The target is the sulfur carrier protein ThiS from Arachidicoccus; the sequence shown may be one domain of it.

Target sequence: MRLEINQKLFEYPLSDSDVLSTELTLEMLMAHLYPLSTDGIAVALKDQVISRADWNLTVLQENDQLLILTATQGG

Starting antibody Fv (VH, then VL, each numbered sequentially from its first residue): VH: QVQLVQSGAEVKKPGSSVKVSCKASGYTFTDYIIHWVRQAPGQGLEWIGWIQPLLDDTEYNEKFKGKATITADESTNTAYMELSSLRSEDTAVYYCAREGFANMFRYWGQGTLVTVSS VL: DIQMTQSPSTLSASVGDRVTITCRSSQSDYDGSGNNYREWYQQKPGKAPKLLIYKASNLASGVPARFSGSGSGTEFTLTISSLQPDDFATYYCFQSDPYLLTFGQGTKVEVK

This is the structural model for those sequences.
């Protein structure tokens, strides 16, 4: 599934994983991007902030535009 | 085929620094986290940190904060780890590894031996 | 912090033996993302580690069926049903917590 994340093209590799899925939720995407903790991370979809409690209910569509903001920056 | 090719072995003096490269191919570089893992001679595996190249986000094992700096260059599909203020106990093989789906270390580089000796 | 202990540290075995390696942690699994990152890795001298098992029991692609993983909570195991010459190696368990990725100390499987 193709997404735009922070104005960059991103492809979620459904076919390249060992698991097939028919739907991609925001929770699944964030688990892929941040396998440890999502503390201090905010996500907006189409300019609307999605609360952490709603991530598992938010189904992503092809070419959805996401903005990911972190409160802590490493490196 | 996914490949991670690391830079060659280094011999360094105490107090110097080293920058190890990890060139990725066979996939879209920004789609996956790259980890760095070390193994001192005769010892086990120890996680150093990771970088998400899409977001330029990093996370470090607390033990390596201030010692290791992880970066990535999207234009060359290359991750880097720099070790500063080298000491003899930093002598180890350093691996880069790419995450897989539902696992942390699916693909591994060949390793880079860093030897710190006077 | 999660403390990870493998047992045994060294195991002498013969080809054909059933080999069981146990990994114990101070905490049950944690995965803030909803994933269970309990993994087993094989490493031969001079080589990078190789993923064998992920999510405690899933066999990675290309890994022989004689390898299996099981367990939950604070204990999980790697089993080799019939040891082959290619299986003499060091084995590492792996578990995540919110801020630290942790390997066990390793188990060396060597010729008896």
């Amino acid at each position: 599934m193709r997404l735009e994340i922070n104005q960059k093209l991103f492809e979620y590799p459904l076919s390249d994983s060992d698991v097939l899925s028919t739907e991609l939720t925001l929770e699944m995407l964030m688990a892929h991007l941040y396998p440890l903790s999502t503390d201090g991370i905010a996500v907006a979809l189409k300019d609307q902030v999605i609360s952490r409690a709603d991530w598992n209910l938010t189904v992503l569509q092809e070419n959805d535009q996401l903005l990911i903001l972190t409160a802590t920056q490493g490196g | 085929q996914v490949q991670l090719v690391q830079s060659g072995a280094e011999v360094k003096k105490p107090g110097s620094s080293v920058k190890v490269s990890c060139k990725a191919s066979g996939y879209t570089f920004t789609d996956y986290i790259i980890h760095w893992v070390r193994q001192a001679p005769g010892q086990g595996l120890e996680w150093i940190g990771w970088i998400q190249p899409l977001l330029d986000d990093t996370e470090y094992n607390e033990k390596f904060k201030g010692k290791a700096t992880i970066t990535a260059d999207e234009s060359t599909n290359t991750a880097y780890m720099e070790l500063s203020s080298l000491r003899s106990e930093d002598t180890a093989v350093y691996y880069c590894a790419r995450e897989g789906f539902a696992n942390m270390f699916r693909y591994w580089g060949q390793g880079t031996l860093v030897t710190v000796s006077s | 912090d999660i403390q990870m202990t493998q047992s045994p540290s060294t195991l002498s075995a013969s080809v054909g033996d059933r080999v069981t390696i146990t990994c114990r942690s101070s905490q049950s699994d944690y995965d803030g993302s909803g994933n269970n990152y309990r993994e087993w890795y094989q490493q031969k001298p001079g080589k990078a580690p190789k993923l064998l098992i992920y999510k405690a029991s899933n066999l990675a692609s290309g890994v022989p069926a004689r390898f299996s993983g099981s367990g939950s909570g604070t204990e999980f195991t790697l089993t080799i049903s019939s040891l082959q010459p290619d299986d003499f190696a060091t084995y590492y368990c792996f578990q995540s917590d919110p801020y630290l990725l942790t390997f066990g100390q390793g188990t060396k499987v060597e010729v008896k």

Nothing described here has been made or tested in a laboratory: the structures are computed, and so are all the effects on binding.

It is through N35H in VL that the binder is modified, and its predicted affinity for ThiS holds steady. N35 sits in CDR-L1, at the rim of the interface, where it only grazes A31 of the target. Histidine brings a larger ring, but H35 finds no lasting partner on ThiS in the model. The likely reason for the flat result is that a residue with so little contact has little to lose. The starting design remains the reference.

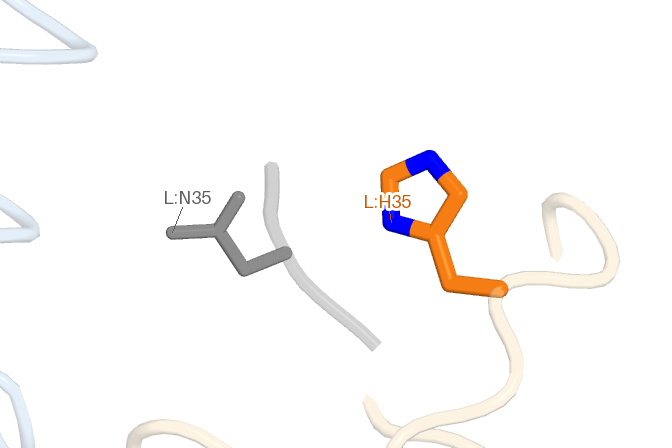
VL N35H, with the old binder laid onto the new pose, the old side chain in gray and the new one in orange; no target residue (blue elsewhere) is close enough to be drawn. Throughout, dashed lines are the polar contacts of just the one model drawn; the discussion ignores those that don't recur across predictions.

Taken alone, the VH I33V mutant may well bind ThiS more tightly than the reference, according to the predictions. I33 is in CDR-H1 and rests against the target's P35. V33 keeps that same contact with a slightly smaller side chain, also purely hydrophobic. The contact list therefore doesn't show where the gain comes from; a better fit of the shorter side chain against the proline is a reasonable guess. V33 is carried forward in the new reference.

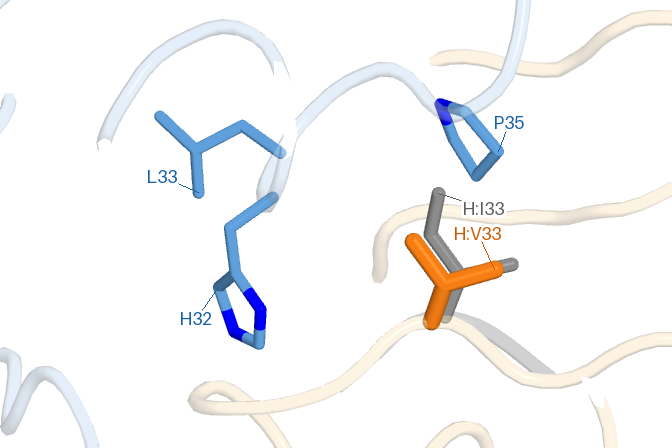
VH I33V, with H32, L33 and P35 of the target.

Predicted binding affinity following VH Q52V turns out far lower. Q52 belongs to CDR-H2 and lies against the target's L33. For the valine mutant the model can't settle on a trustworthy arrangement of the two proteins, so its new contacts can't be read. Valine is shorter than glutamine and has no polar group, and either loss may matter here, but the structure can't say which. Q52 stays.

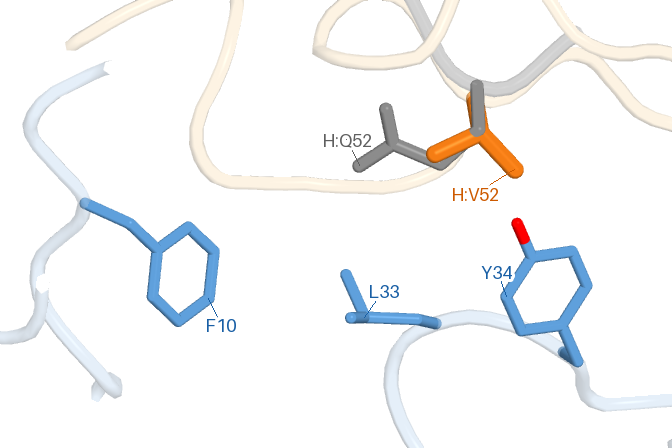
VH Q52V, with F10, L33 and Y34 of the target.

It is through two mutations together, L55G in VH and Y99H in VL, that the binder is modified next, and its predicted affinity falls. L55, in CDR-H2, packs against the target's Y34; Y99, in CDR-L3, packs against S37. Both contacts vanish: G55 has no side chain to offer, and H99 finds no stable partner. The binder also sits differently on ThiS. Losing hydrophobic surface at position 55 probably hurts, but the pair was modelled only together, so neither mutation can be blamed by itself. The reference is unchanged.

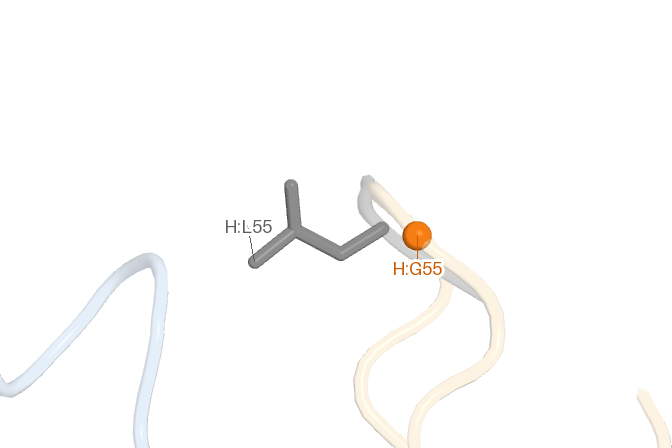
VH L55G, with the old binder laid onto the new pose; no target residue is close enough to be drawn.

Taken alone, VL N35H, now placed on the reference that carries V33, may well bind the target as tightly as that reference, on the computed ranking. This time H35 looks busy. It packs against the target's A31 and P35, and its side chain hydrogen-bonds to the backbone of P35 and L36. Elsewhere, VH Y32 gains a hydrogen bond to the target's D16. None of this raises the prediction, and the contacts don't explain why. It is a useful warning that a longer contact list isn't the same as a better binder. N35 is retained.

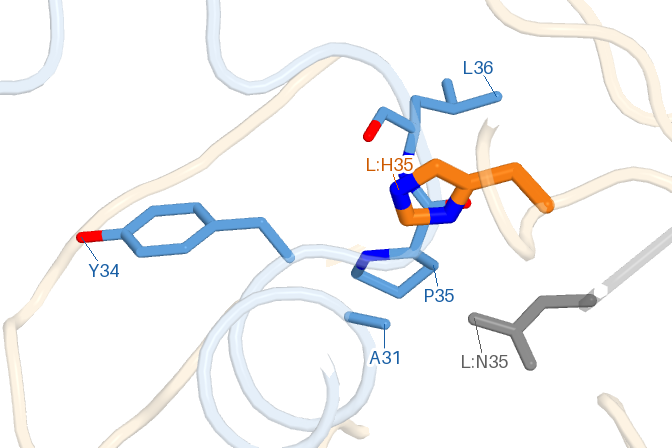
VL N35H on the V33 reference, with the old binder laid onto the new pose and A31, Y34, P35 and L36 of the target.

Predicted binding affinity following VL N35Y turns out unchanged. The tyrosine gives up the faint touch on A31 for equally faint ones on the target's E27 and P35. A large aromatic ring can add a lot when it is buried, but here it seems to stay at the edge, which would fit the flat result. N35 is kept.

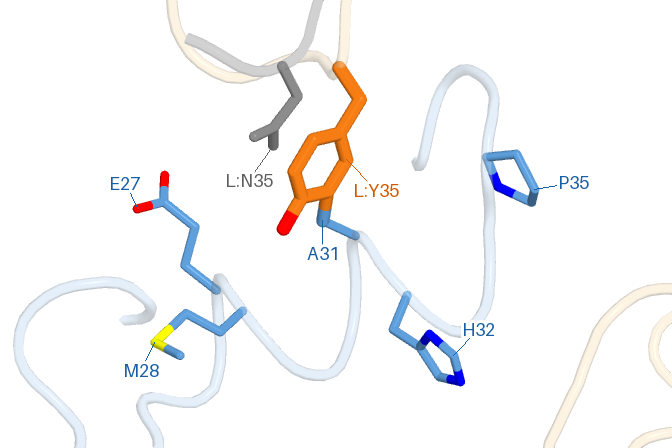
VL N35Y, with the old binder laid onto the new pose and E27, M28, A31, H32 and P35 of the target.

It is through a neighboring pair in CDR-H3, F101W and A102E in VH, that the binder is modified, and its predicted affinity rises by a large margin. F101 packs against the target's Y12, P13, S15 and S17. W101 keeps Y12 but trades the others for L14, V19, L24, M28 and H32, a much more hydrophobic set. Position 102 touches nothing steadily before or after. Around them, VH V2 now packs on D16, and VH D31 and Y32 on L14, while D31 loses its hydrogen bond to the backbone of E11, Y32 leaves P13 and Q52 leaves L33. The larger indole surface among greasy target residues is the likely source of the gain, though E102 was never separated from it. Both mutations enter the reference.

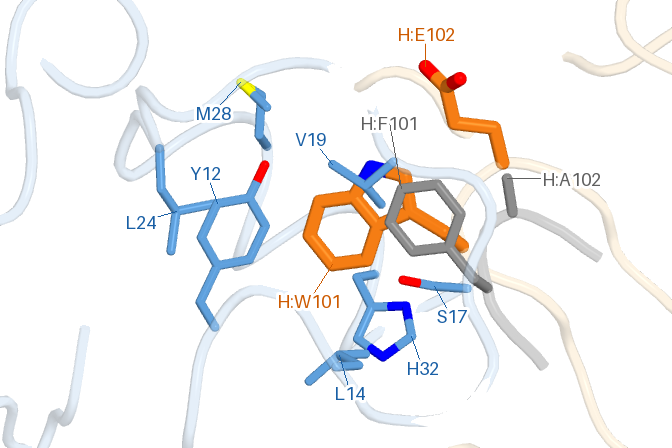
VH F101W and A102E, with Y12, L14, S17, V19, L24, M28 and H32 of the target.

Taken alone, the VH G100L mutant may well bind the target far less tightly than the reference, the predictions suggest. G100 sits right beside W101 and just brushes the target's H32. L100 packs on D16 instead. VH D31 regains F10 and E11, including the hydrogen bond to the E11 backbone, but V2 lets go of D16, and D31 and Y32 let go of L14. The probable problem is a bulky hydrophobic side chain, where glycine has none, pushed against a charged aspartate. G100 stays.

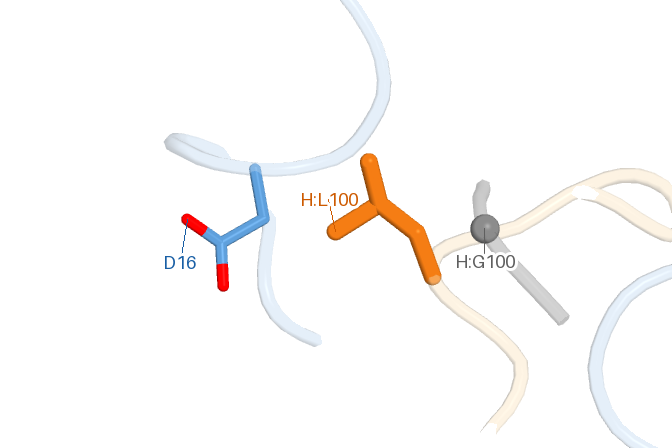
VH G100L, with D16 of the target.

Predicted binding affinity following VH N103S turns out higher. Neither N103 nor S103 makes a steady contact with ThiS, so any benefit must be indirect. W101 and D31 both gain packing on the target's F10, and Q52 returns to L33. The V2, D31 and Y32 contacts with D16 and L14 disappear, as they do with L100, so losing them isn't necessarily harmful. Serine is smaller than asparagine, and may let the CDR-H3 loop settle more comfortably. S103 joins the reference.

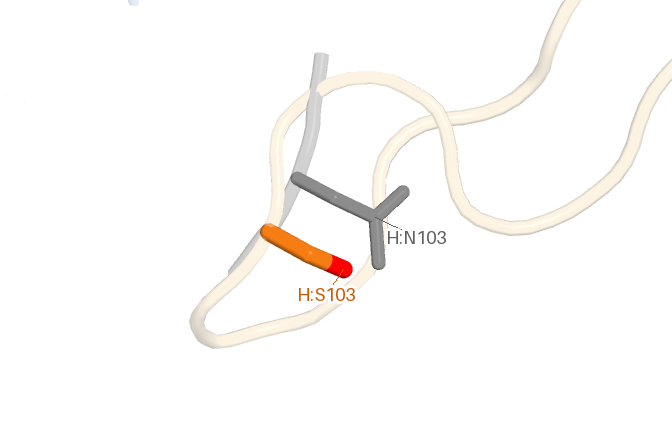
VH N103S; no target residue is close enough to be drawn.

It is through P98I in VL that the binder is modified, and its predicted affinity holds steady. P98, in CDR-L3, makes only marginal contact with the target's L36 and S37, and I98 does just the same. One hydrophobic residue replaces another at the periphery, so little change is to be expected. P98 is kept.

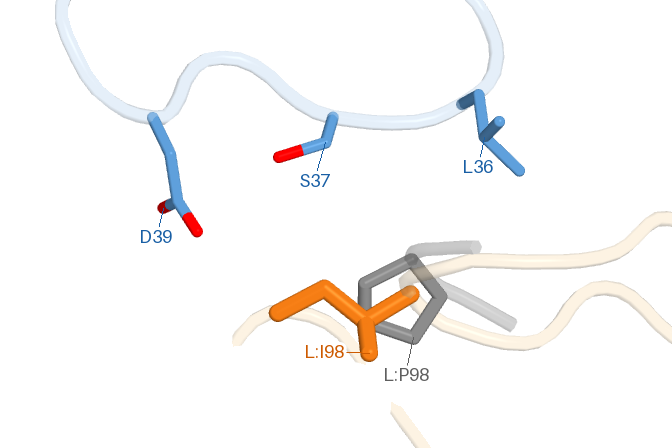
VL P98I, with L36, S37 and D39 of the target.

Taken alone, the VL Y37S mutant may well bind ThiS as tightly as the reference, again by prediction. Y37 is in CDR-L1 and has no steady contact with the target; neither does S37 of the mutant. Removing a whole aromatic ring seems to cost nothing because the ring isn't being used at the interface. The reference keeps Y37.

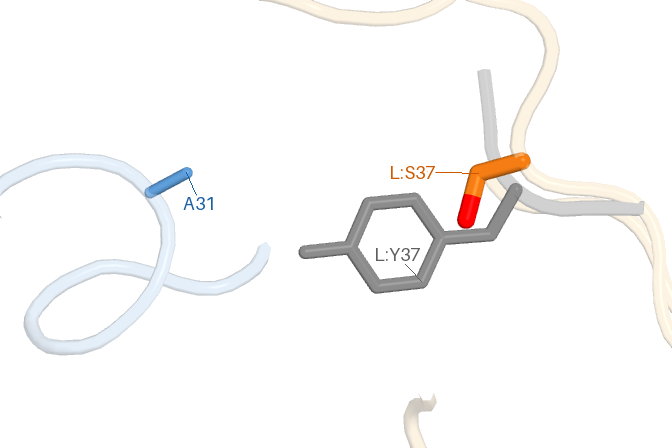
VL Y37S, with A31 of the target.

Predicted binding affinity following the double mutation Y99V and L101S, both in CDR-L3 of VL, turns out unchanged. Y99 has only slight contact with the target's L36 and D39, and V99 loses even that. S101 still packs on L36, as L101 does. VH L55 picks up packing on L33, and VH M104 on L36, which may compensate for the smaller side chains. The pair is tolerated as a pair; the separate effects are unknown. Neither mutation is adopted.

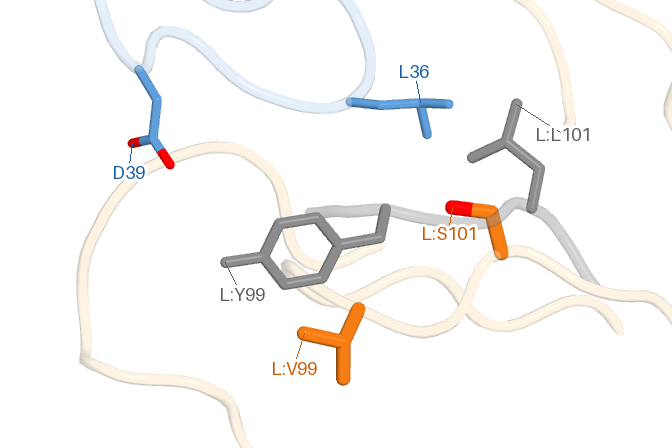
VL L101S and Y99V, with L36 and D39 of the target.

It is through D31N in VH that the binder is modified, and its predicted affinity falls. D31, in CDR-H1, packs on the target's F10, hydrogen-bonds through its side chain to the backbone of E11, and through its own backbone to H32. N31 keeps the first and last of these but loses the E11 bond, and VH H35 loses its packing on P35. The missing bond and the missing negative charge are both plausible causes. The bond can't be indispensable, though, since the F101W/A102E mutant improves while losing it. D31 stays.

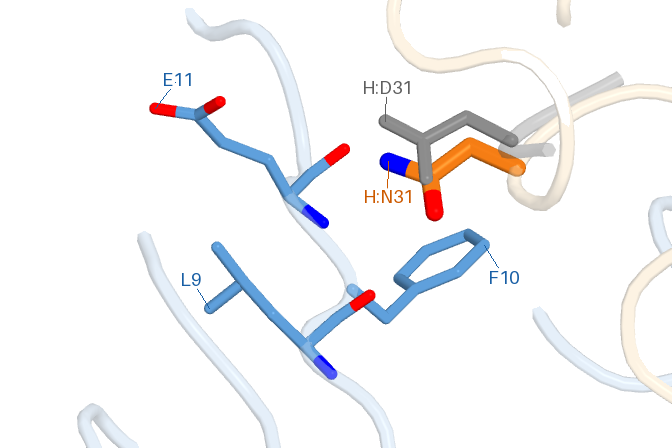
VH D31N, with L9, F10 and E11 of the target.

Taken alone, the VL S33G mutant may well bind the target as tightly as the reference, as far as the model can tell. S33, in CDR-L1, comes only marginally close to the target's E27, and G33 has no steady contact at all. So small a polar side chain at the margin probably contributes very little. S33 is retained.

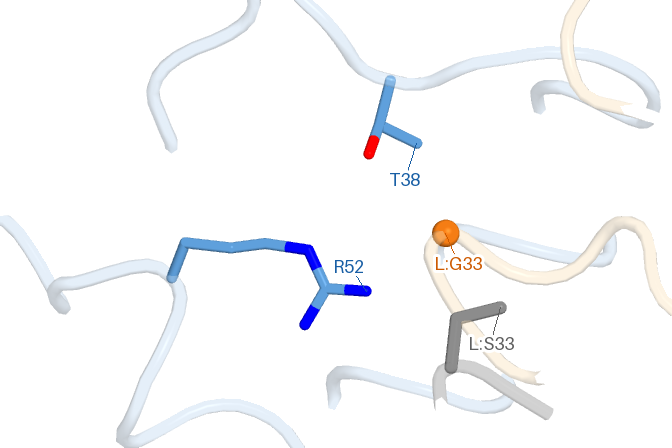
VL S33G, with the old binder laid onto the new pose and T38 and R52 of the target.

Predicted binding affinity following VH M104I turns out unchanged. M104, in CDR-H3, packs on the target's P35, while I104 reaches it only lightly. Both side chains are hydrophobic, and other VH residues also cover P35, which may be why the weaker contact isn't missed. M104 is kept.

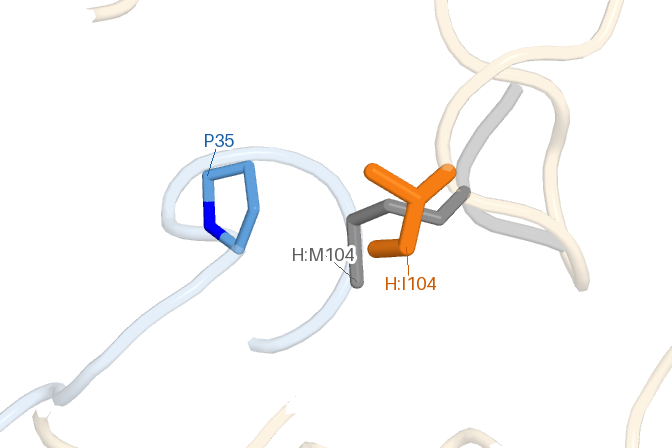
VH M104I, with P35 of the target.

It is through D97A in VL that the binder is modified, and its predicted affinity holds steady. D97, in CDR-L3, has a faint contact with the target's L36, and A97 has much the same. The negative charge has no partner there, so losing it likely matters little. D97 stays.

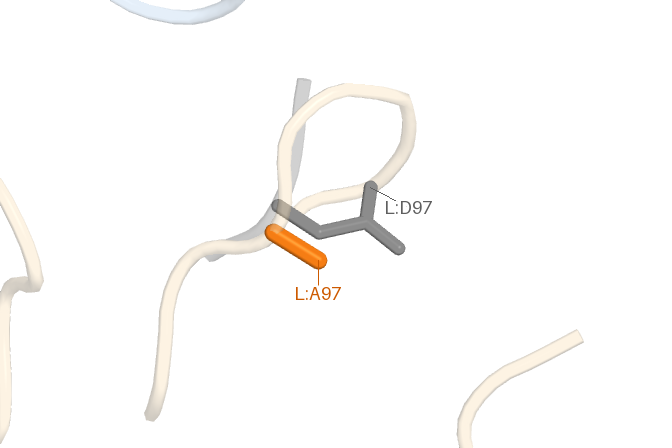
VL D97A; no target residue is close enough to be drawn.

Taken alone, the VH E99Q mutant may well bind the target more tightly than the reference, on the predicted ranking. E99, at the start of CDR-H3, hydrogen-bonds to the target's H32 and packs against it. Q99 hydrogen-bonds through its side chain to the backbone of H32 and packs on P35 instead. Glutamine is about the same size but uncharged, which probably suits a spot beside the hydrophobic P35 better. Q99 is carried into the reference.

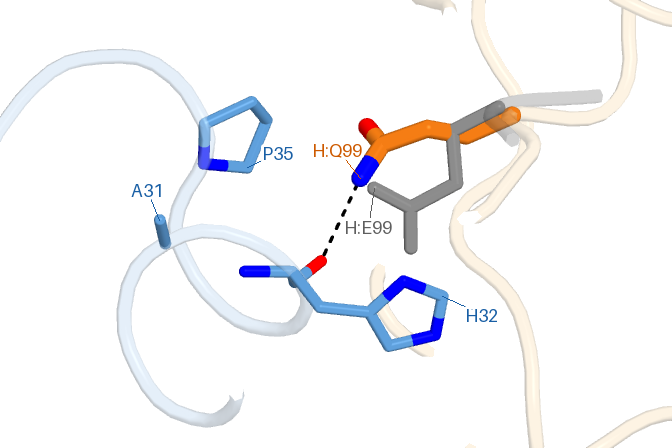
VH E99Q, with A31, H32 and P35 of the target.

That last mutant is the best design overall, predicted to bind far better than the start. It carries I33V, E99Q, F101W, A102E and N103S, all in VH.

Final Fv (VH, then VL): VH: QVQLVQSGAEVKKPGSSVKVSCKASGYTFTDYVIHWVRQAPGQGLEWIGWIQPLLDDTEYNEKFKGKATITADESTNTAYMELSSLRSEDTAVYYCARQGWESMFRYWGQGTLVTVSS VL: DIQMTQSPSTLSASVGDRVTITCRSSQSDYDGSGNNYREWYQQKPGKAPKLLIYKASNLASGVPARFSGSGSGTEFTLTISSLQPDDFATYYCFQSDPYLLTFGQGTKVEVK

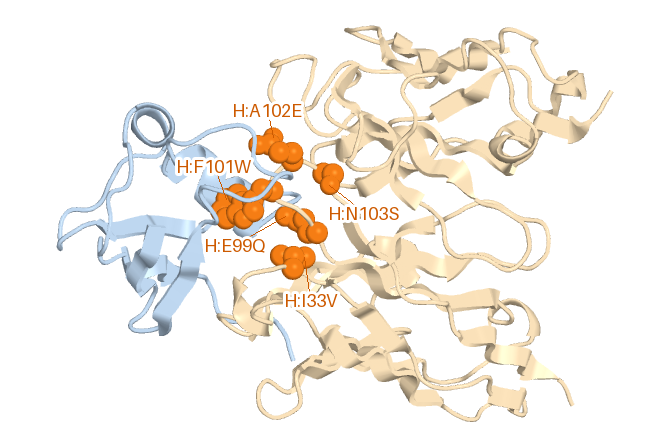
The whole final complex, with the target in pale blue, the binder in pale orange, and the side chains that differ from the start as orange spheres.

For this target, the predictions favor a binder that works mainly through VH. The center is position 101, where a large aromatic side chain fits: in the final model W101 packs among F10, Y12, P13, V19, L24, L29 and H32 of ThiS. Tryptophan looks better than phenylalanine, with the caveat that it arrived together with E102.

The rest of CDR-H3 should leave that ring room. Position 100 favors glycine over leucine, 103 favors serine over asparagine, and 99 favors a neutral polar side chain that can hydrogen-bond near H32. Position 104 accepts either methionine or isoleucine.

In CDR-H1, a compact hydrophobic residue, valine rather than isoleucine, suits position 33 against P35, and aspartate is preferred to asparagine at 31. In CDR-H2, keep glutamine at 52 and avoid valine. Leucine at 55 is probably worth keeping, although its replacement by glycine was only modelled alongside a VL change. L54 packing on I5 and K8, D57 bonding to Y34, and E74 paired with K8 also look useful in the final model, but no mutation tests them.

VL is more forgiving. Positions 33, 35, 37, 97 and 98 tolerate the changes tried, and so does the pair 99 and 101, so new contacts there shouldn't be expected to bring much. What to avoid, above all, is bulk beside W101 and the loss of glutamine at 52.